The binder covered a surface of an Lrp/AsnC family transcriptional regulator where a helix lay beside an exposed β-strand. Everything said here about binding derives from computed structures, and neither the structures nor the outcomes were measured.

Target sequence: MARNDKAPHEHARTEQVPPDGALSGKAPARIDDEIDAGIVREISANARATLSDLSTAVALSVSAVQTRLRRLEARGVITGYRAIVEPAAVGKPLAAFVEITPLDPGQPDNAPELLEHLAEIEACHSIAGDASYILFVRVASPRHLEGLIRDIRSAASVSTRTTVVLQTFYENRPILPA

Starting sequence of the 78-residue minibinder: SEELIEKAKEFLREYFADYFERGEVEFYEDDENTEDGAYLFLEIYFPDDDDDDDDVIEVYVYVTPNFIQLTEEYVSRR

Co-folded model of the target and the binder:
Amino acid sequence: MARNDKAPHEHARTEQVPPDGALSGKAPARIDDEIDAGIVREISANARATLSDLSTAVALSVSAVQTRLRRLEARGVITGYRAIVEPAAVGKPLAAFVEITPLDPGQPDNAPELLEHLAEIEACHSIAGDASYILFVRVASPRHLEGLIRDIRSAASVSTRTTVVLQTFYENRPILPA
Amino acid sequence: SEELIEKAKEFLREYFADYFERGEVEFYEDDENTEDGAYLFLEIYFPDDDDDDDDVIEVYVYVTPNFIQLTEEYVSRR
Repeated sequence: MARNDKAPHEHARTEQVPPDGALSGKAPARIDDEIDAGIVREISANARATLSDLSTAVALSVSAVQTRLRRLEARGVITGYRAIVEPAAVGKPLAAFVEITPLDPGQPDNAPELLEHLAEIEACHSIAGDASYILFVRVASPRHLEGLIRDIRSAASVSTRTTVVLQTFYENRPILPA
Repeated sequence: SEELIEKAKEFLREYFADYFERGEVEFYEDDENTEDGAYLFLEIYFPDDDDDDDDVIEVYVYVTPNFIQLTEEYVSRR
């Protein structure tokens, strides 16, 4: 009956977010199976794909797809599901990259921990080059951005170089193209 | 180009709105700009501060059609 098929479909979208740090300290599982690669390709292009859609795409039963999908989630190949949201629709039309460098190279290298409370920061990466980290932020306005930069400098004792995005040509593309 | 400089100035007036309202900003433009990029320099300072500390924010700006880049340096002067 359709009841069982619907439950796994809804379960895959709403319940399976691996814990933060599931990949920390261990290498993530590799995809070395063409069926698993096909599942990942379909779901990375459309996270709302049903188990029936996946079943058709990889030519397996719904139950076999469900088993593989749960394994991919449990092993950290699929790390989460999120809606892709238009930033302007939620009042955050302005994006920027912020490169930061410790003012005192002798201080502890803990900027990510010190900045974690700033919700405007969507991503924080350690980088190679002149700067130590690069942040990606989304804010409401240039005035909001200025305040955030001050908060970053104060919280992490860093210098900043901010690159304000004027035009985005594409982003959020599937990691495995068709 | 002149369009890039005006775009950057429009952004900076909002970015530093509180400082512009107080007249604490000085602009400088670089003569060696190209069609693809322009440079600006700003100083933001607080001359009425009673702390005997002439704090200045030096802002190095590079603007292209695709981005505005700001490097902010906080400088204490005596």

The binder's fourth strand paired with the target's backbone from Thr160 to Leu166, while its first helix lay against target Leu94, Pro142, Arg143, Leu145 and Glu146. Each trial made substitutions in the best binder so far, called the parent, and was compared with it.

Trial 1 combined F16L and P65Q. Binder Phe16, in the first helix, had rested against target Glu146, and Pro65, in a loop, had grazed target Leu166. With both applied, predicted binding was reduced. Leu16 hardly reached Glu146, which binder Tyr19 now contacted, and Gln65 remained peripheral. Either the smaller helix residue or the loss of proline's rigidity could have been responsible.

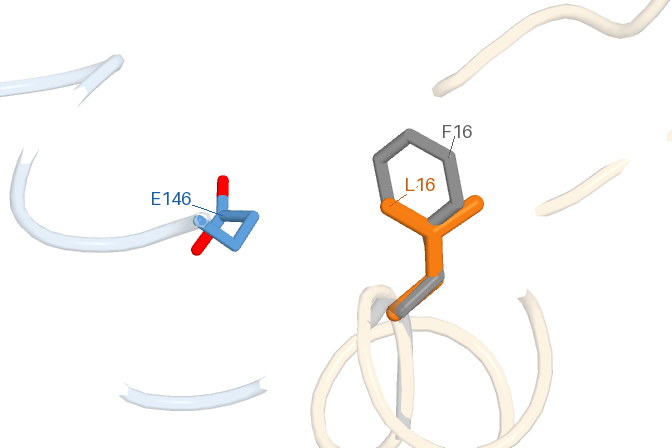
F16L beside target Glu146, with the old side chain in gray, the new one in orange and target residues in blue. The close-ups each come from a single predicted structure, whose polar contacts are dashed; some don't hold up in repeat predictions, and the text doesn't count them.

Trial 2 tested F11W. Phe11, in the binder's first helix, had occupied a hydrophobic patch formed by target Leu94, Pro142 and Val164. The computed consequence for complex formation was a loss. Trp11 kept these partners and reached target Leu145, while binder Asp18 gained a salt bridge to target Arg150 but approached the like-charged Glu146. The larger ring may have nudged the helix into a less favorable position.

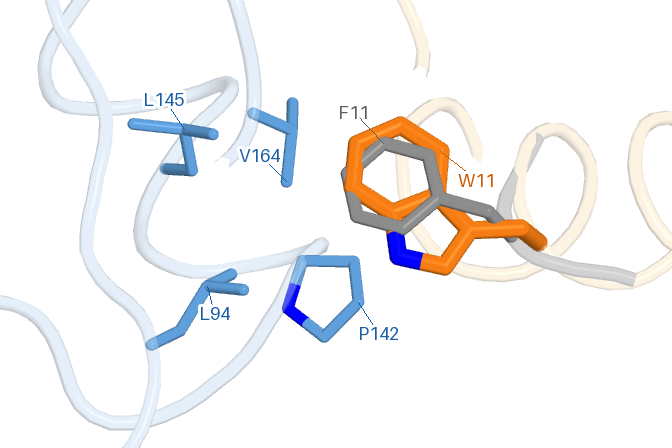
F11W with target Leu94, Pro142, Leu145 and Val164.

Trial 3 placed F11L on the same patch, replacing the ring that touched target Leu94, Pro142 and Val164. This substitution was expected to lower affinity. Leu11 retained only Pro142, and binder Glu72 lost its backbone hydrogen bond to target Thr160. Leucine was presumably too small to span the patch.

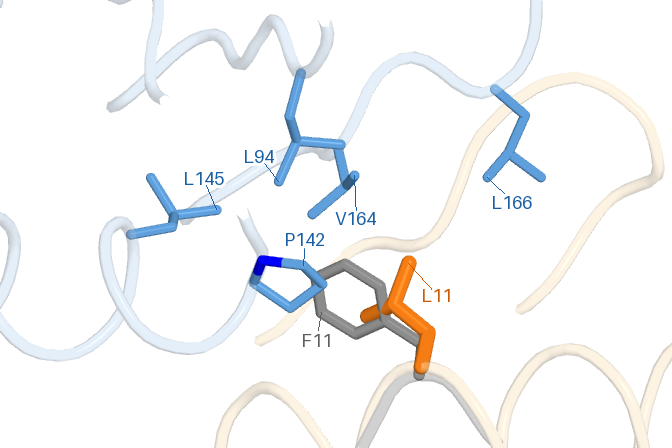
F11L with target Leu94, Pro142, Leu145, Val164 and Leu166.

Trial 4 paired F11Y with E72S, altering both the binder's ring on that patch and the strand residue bonded to the backbone of target Thr160. With the pair applied, predicted binding was greatly reduced. Tyr11 kept phenylalanine's partners, whereas Ser72 exchanged Thr160 for hydrogen bonds to target Arg153. A hydroxyl in nonpolar surroundings can be costly, but its effect could not be separated from the change in the strand.

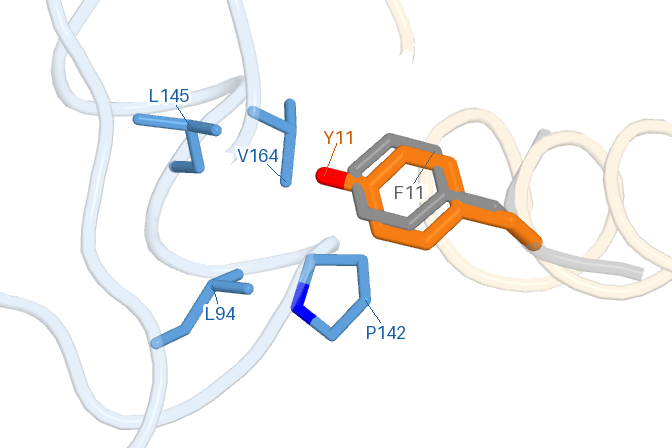
F11Y with target Leu94, Pro142, Leu145 and Val164.

Trial 5 combined F11W and Y15W. Binder Tyr15, one helical turn beyond Phe11 and its hydrophobic patch, had lain against target Pro142, Leu145 and Glu146. The modelled consequence was a large loss of binding. No reliable arrangement of the complex emerged, so new contacts could not be assigned. Since F11W alone had cost less, the second tryptophan probably added crowding.

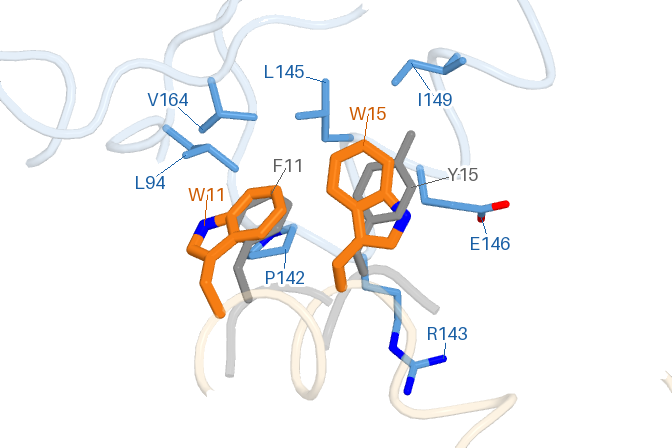
Y15W and F11W with target Leu94, Pro142, Leu145, Glu146 and Val164.

Trial 6 introduced E14W where the binder's helix met target Pro142 through a glutamate. The substitution was expected to lower affinity sharply. The binder's placement again became uncertain. A rigid indole may not have fitted where a flexible, charged side chain had lain, although no dependable contacts were available to confirm this.

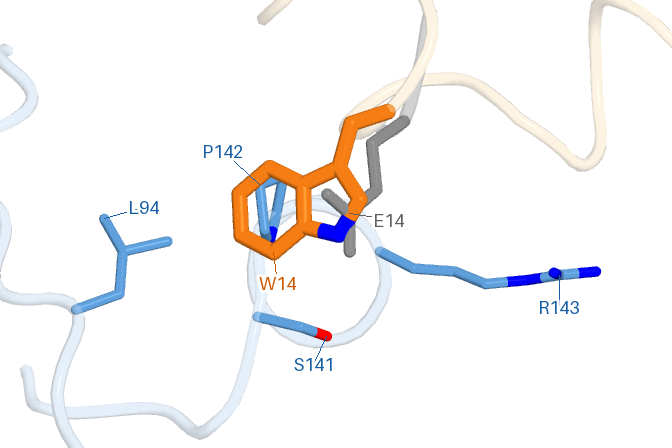
E14W, laid onto the parent's pose, with target Leu94, Ser141, Pro142 and Arg143.

Trial 7 tested L70F in the binder's fourth strand, where Leu70 had formed a backbone hydrogen bond with target Thr162. With L70F applied, predicted binding was enhanced, and the variant became the parent. Phe70 kept the bond and also packed against Thr162, while binder Gln69 settled against target Thr163. The broader side chain probably filled space beside the paired strands. Binder Phe16 lost its contact with target Glu146, and Glu72 its bond to target Thr160, so neither interaction appeared indispensable.

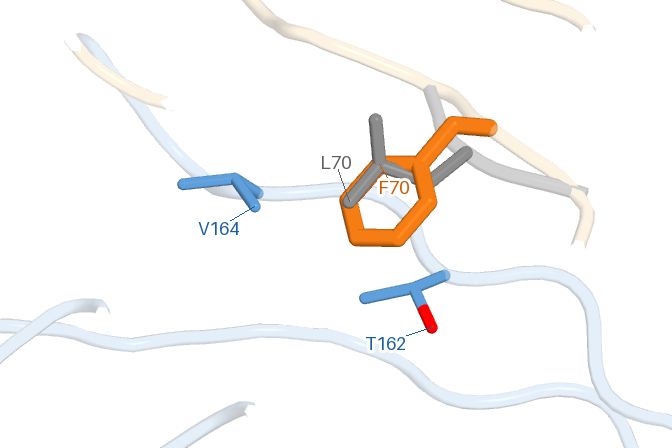
L70F with target Thr162 and Val164.

Trial 8 combined Y15I and F70N, replacing the binder's rings against the target helix at Pro142, Leu145 and Glu146 and against the target strand at Thr162. The computed consequence was a large loss of binding. The complex could not be modelled with confidence. Removing aromatic surface from both parts of the interface probably left too little packing, but the share of each substitution was unknown.

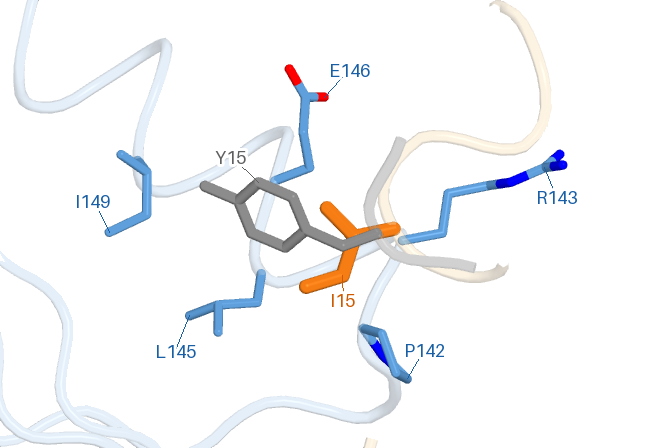
Y15I, laid onto the parent's pose, with target Pro142, Leu145, Glu146 and Ile149.

Trial 9 paired E21A with Y45R. Glu21, in the binder's first helix, had only brushed target Arg143, and Tyr45, in its second strand, had made no lasting contact with the target. The pair was expected to raise affinity, and both substitutions joined L70F in the parent. Neither new residue touched the target steadily, although binder Asn66 gained a backbone hydrogen bond to target Gln167. Direct contacts did not explain the improvement, which may have arisen within the binder's own fold.

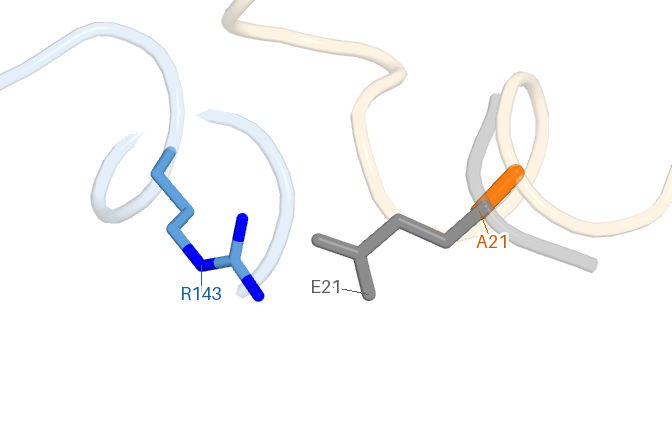
E21A with target Arg143.

Trial 10 combined E10D and Y74H. Binder Glu10, in the helix, had no steady target partner, whereas Tyr74, in the fourth strand, lay against target Arg153 and was hydrogen-bonded to it. With both applied, predicted binding was maintained, and the parent was kept. Asp10 made no steady contact, His74 scarcely reached Arg153, and binder Tyr15 gained contact with target Ile149. The tyrosine at position 74 apparently contributed little that could not be made up elsewhere.

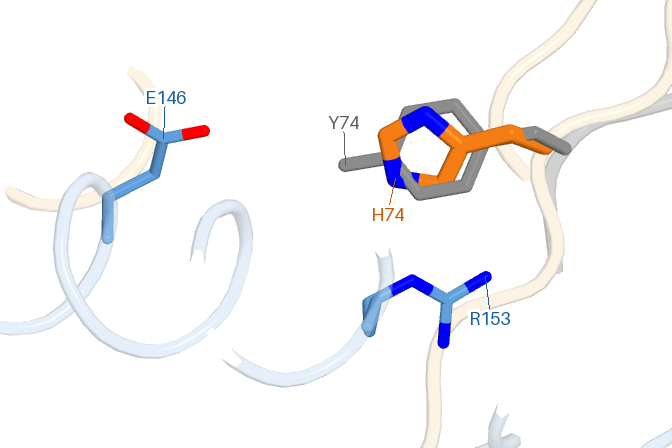
Y74H with target Glu146 and Arg153.

Trial 11 introduced Y19Q and Q69R. Binder Tyr19 had skimmed target Glu146 and Arg150, and Gln69, in the fourth strand, had rested on target Arg161 and Thr163 with a hydrogen bond to the latter. The modelled consequence for complex formation was no appreciable difference. Gln19 formed a hydrogen bond to Glu146, and Arg69 preserved glutamine's contacts while bringing a positive charge near Arg161. Binder Lys7 lost contact with target Leu166. Small gains and costs may have cancelled.

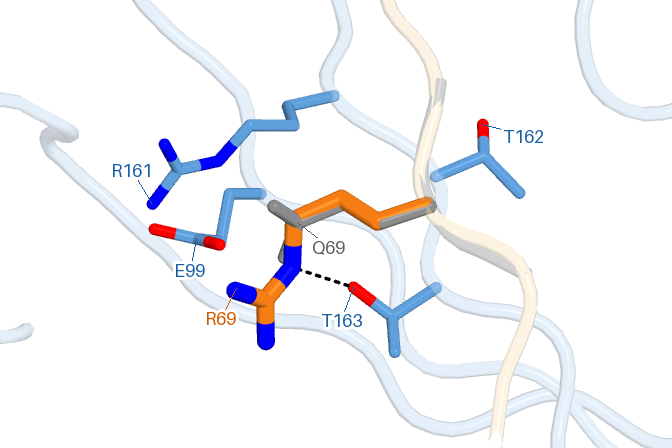
Q69R with target Glu99, Arg161, Thr162 and Thr163.

Trial 12 paired Q69R with T64N. Alongside Gln69 and its contacts with target Arg161 and Thr163, this changed a residue in the binder's third strand that only grazed target Leu166. The pair was expected to leave affinity intact. Asn64 stayed at the margin, Arg69 behaved as before, and binder Tyr15 reached target Ile149. Arginine's long side chain probably supplied packing and hydrogen bonding much as glutamine had, despite the nearby like charge.

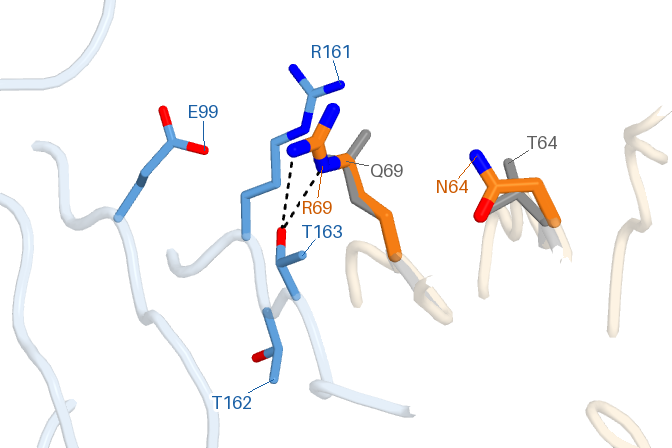
Q69R and T64N with target Glu99, Arg161, Thr162 and Thr163.

Trial 13 tested Y74H alone, removing the binder tyrosine that lay against target Arg153 and bonded to it. With this substitution applied, predicted binding was maintained. His74 again made only glancing contact with Arg153. Binder Tyr15 gained target Ile149, and Asn66 lost its bond to target Gln167. The result suggested that E10D had not been masking a substantial cost in trial 10.

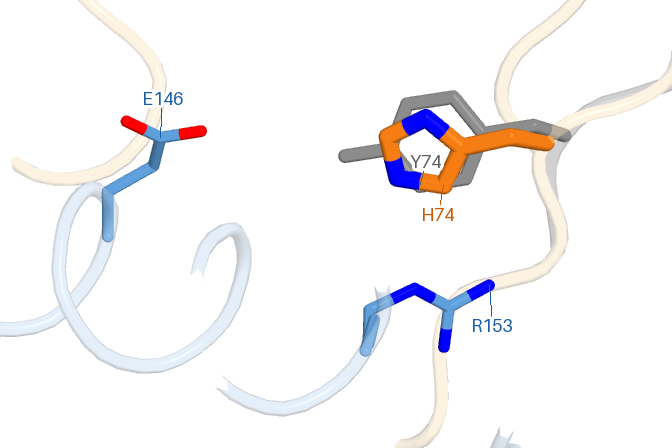
Y74H with target Glu146 and Arg153.

Trial 14 combined Y15R and T71A. Binder Tyr15 had covered target Pro142, Leu145 and Glu146, and Thr71, in the fourth strand, had leaned on target Arg161. The computed consequence was a large loss of binding. Arg15 formed a salt bridge with Glu146 but lost Leu145 and approached the positively charged Arg153, while Ala71 had no steady partner. Binder Asn66 also lost its hold on target Gln167 and Phe169, and Gln69 its packing on target Thr163. The new ion pair apparently could not repay these losses, which could have stemmed from either substitution.

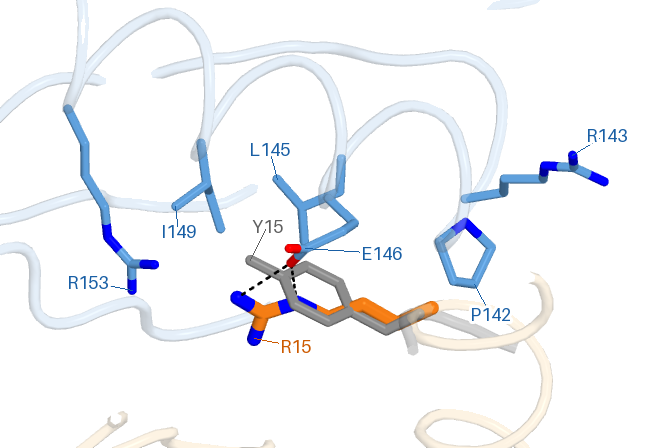
Y15R with target Pro142, Leu145, Glu146 and Arg153.

Trial 15 introduced N66V in the loop before the binder's fourth strand. Asn66 had formed backbone hydrogen bonds with target Leu166 and Gln167 and had rested against Phe169. The substitution was expected to leave affinity intact. Val66 kept the Leu166 bond and the Phe169 contact, although the Gln167 bond and the contact of binder Lys7 with Leu166 lapsed. The position probably tolerated valine because it worked largely through its backbone.

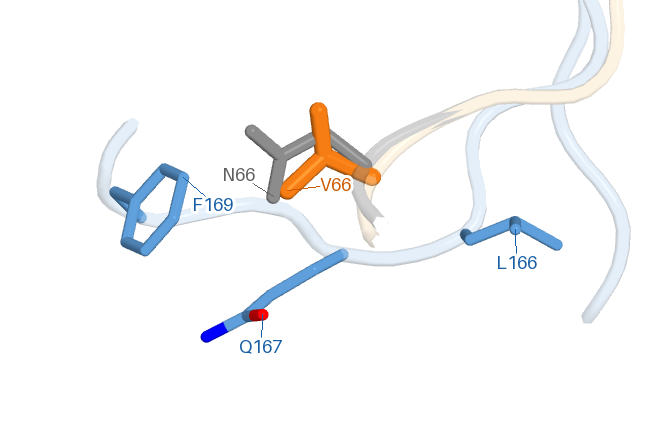
N66V with target Leu166, Gln167 and Phe169.

Trial 16 paired P65K with Q69R. Binder Pro65 had lightly touched target Leu166, and Gln69 had engaged target Arg161 and Thr163. With both applied, predicted binding was maintained. Lys65 merely brushed Leu166 and Gln167, and Arg69 again kept glutamine's contacts beside the like charge of Arg161. Proline thus seemed dispensable at the edge of the interface, at least in this combination.

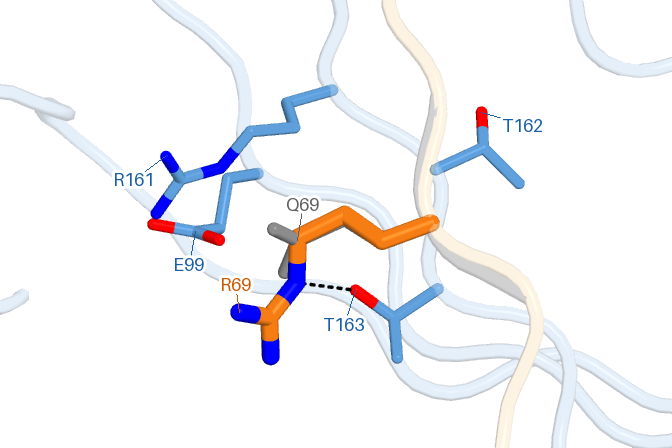
Q69R with target Glu99, Arg161, Thr162 and Thr163.

The best design was the variant from trial 9, carrying E21A, Y45R and L70F. It was predicted to bind far better than the starting design, with a confidently modelled interface.

Final sequence: SEELIEKAKEFLREYFADYFARGEVEFYEDDENTEDGAYLFLEIRFPDDDDDDDDVIEVYVYVTPNFIQFTEEYVSRR

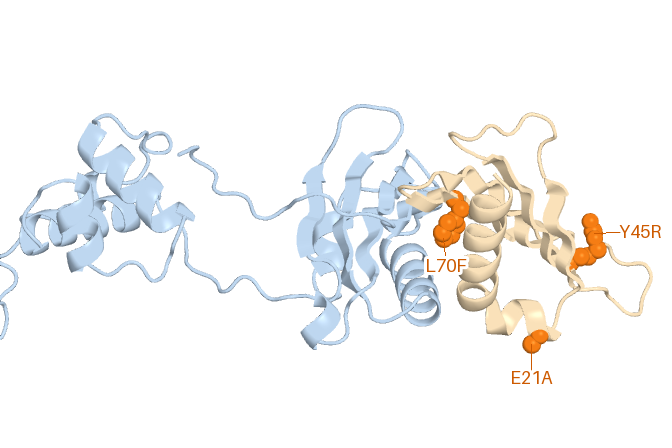
The whole final complex, with the target in pale blue, the binder in pale orange and side chains that differ from the start as orange spheres.

The predictions favored a binder that paired its backbone with target Thr162, Val164 and Leu166, through binder positions 70, 68 and 66, and supported that pairing with aromatic packing. Phenylalanine was preferred to leucine at position 70, against target Thr162. It also suited position 11, on target Leu94, Pro142 and Val164, better than the smaller leucine or the larger tryptophan. Tyrosine was best retained at position 15, over target Pro142, Leu145 and Glu146, although every replacement there had come with a second substitution. Glutamate was preferred to tryptophan at position 14, and the nearby salt bridge from binder Asp18 to target Arg143 persisted without being tested.

Binder positions 64, 65, 66, 69 and 74 accepted other side chains, in some cases only tested in pairs, with no predicted gain. Ala21 and Arg45 were favored together for reasons the contacts left open. The predictions argued against crowding the helix contact with tryptophan, stripping away the central aromatic rings, or giving up nonpolar packing for an added salt bridge.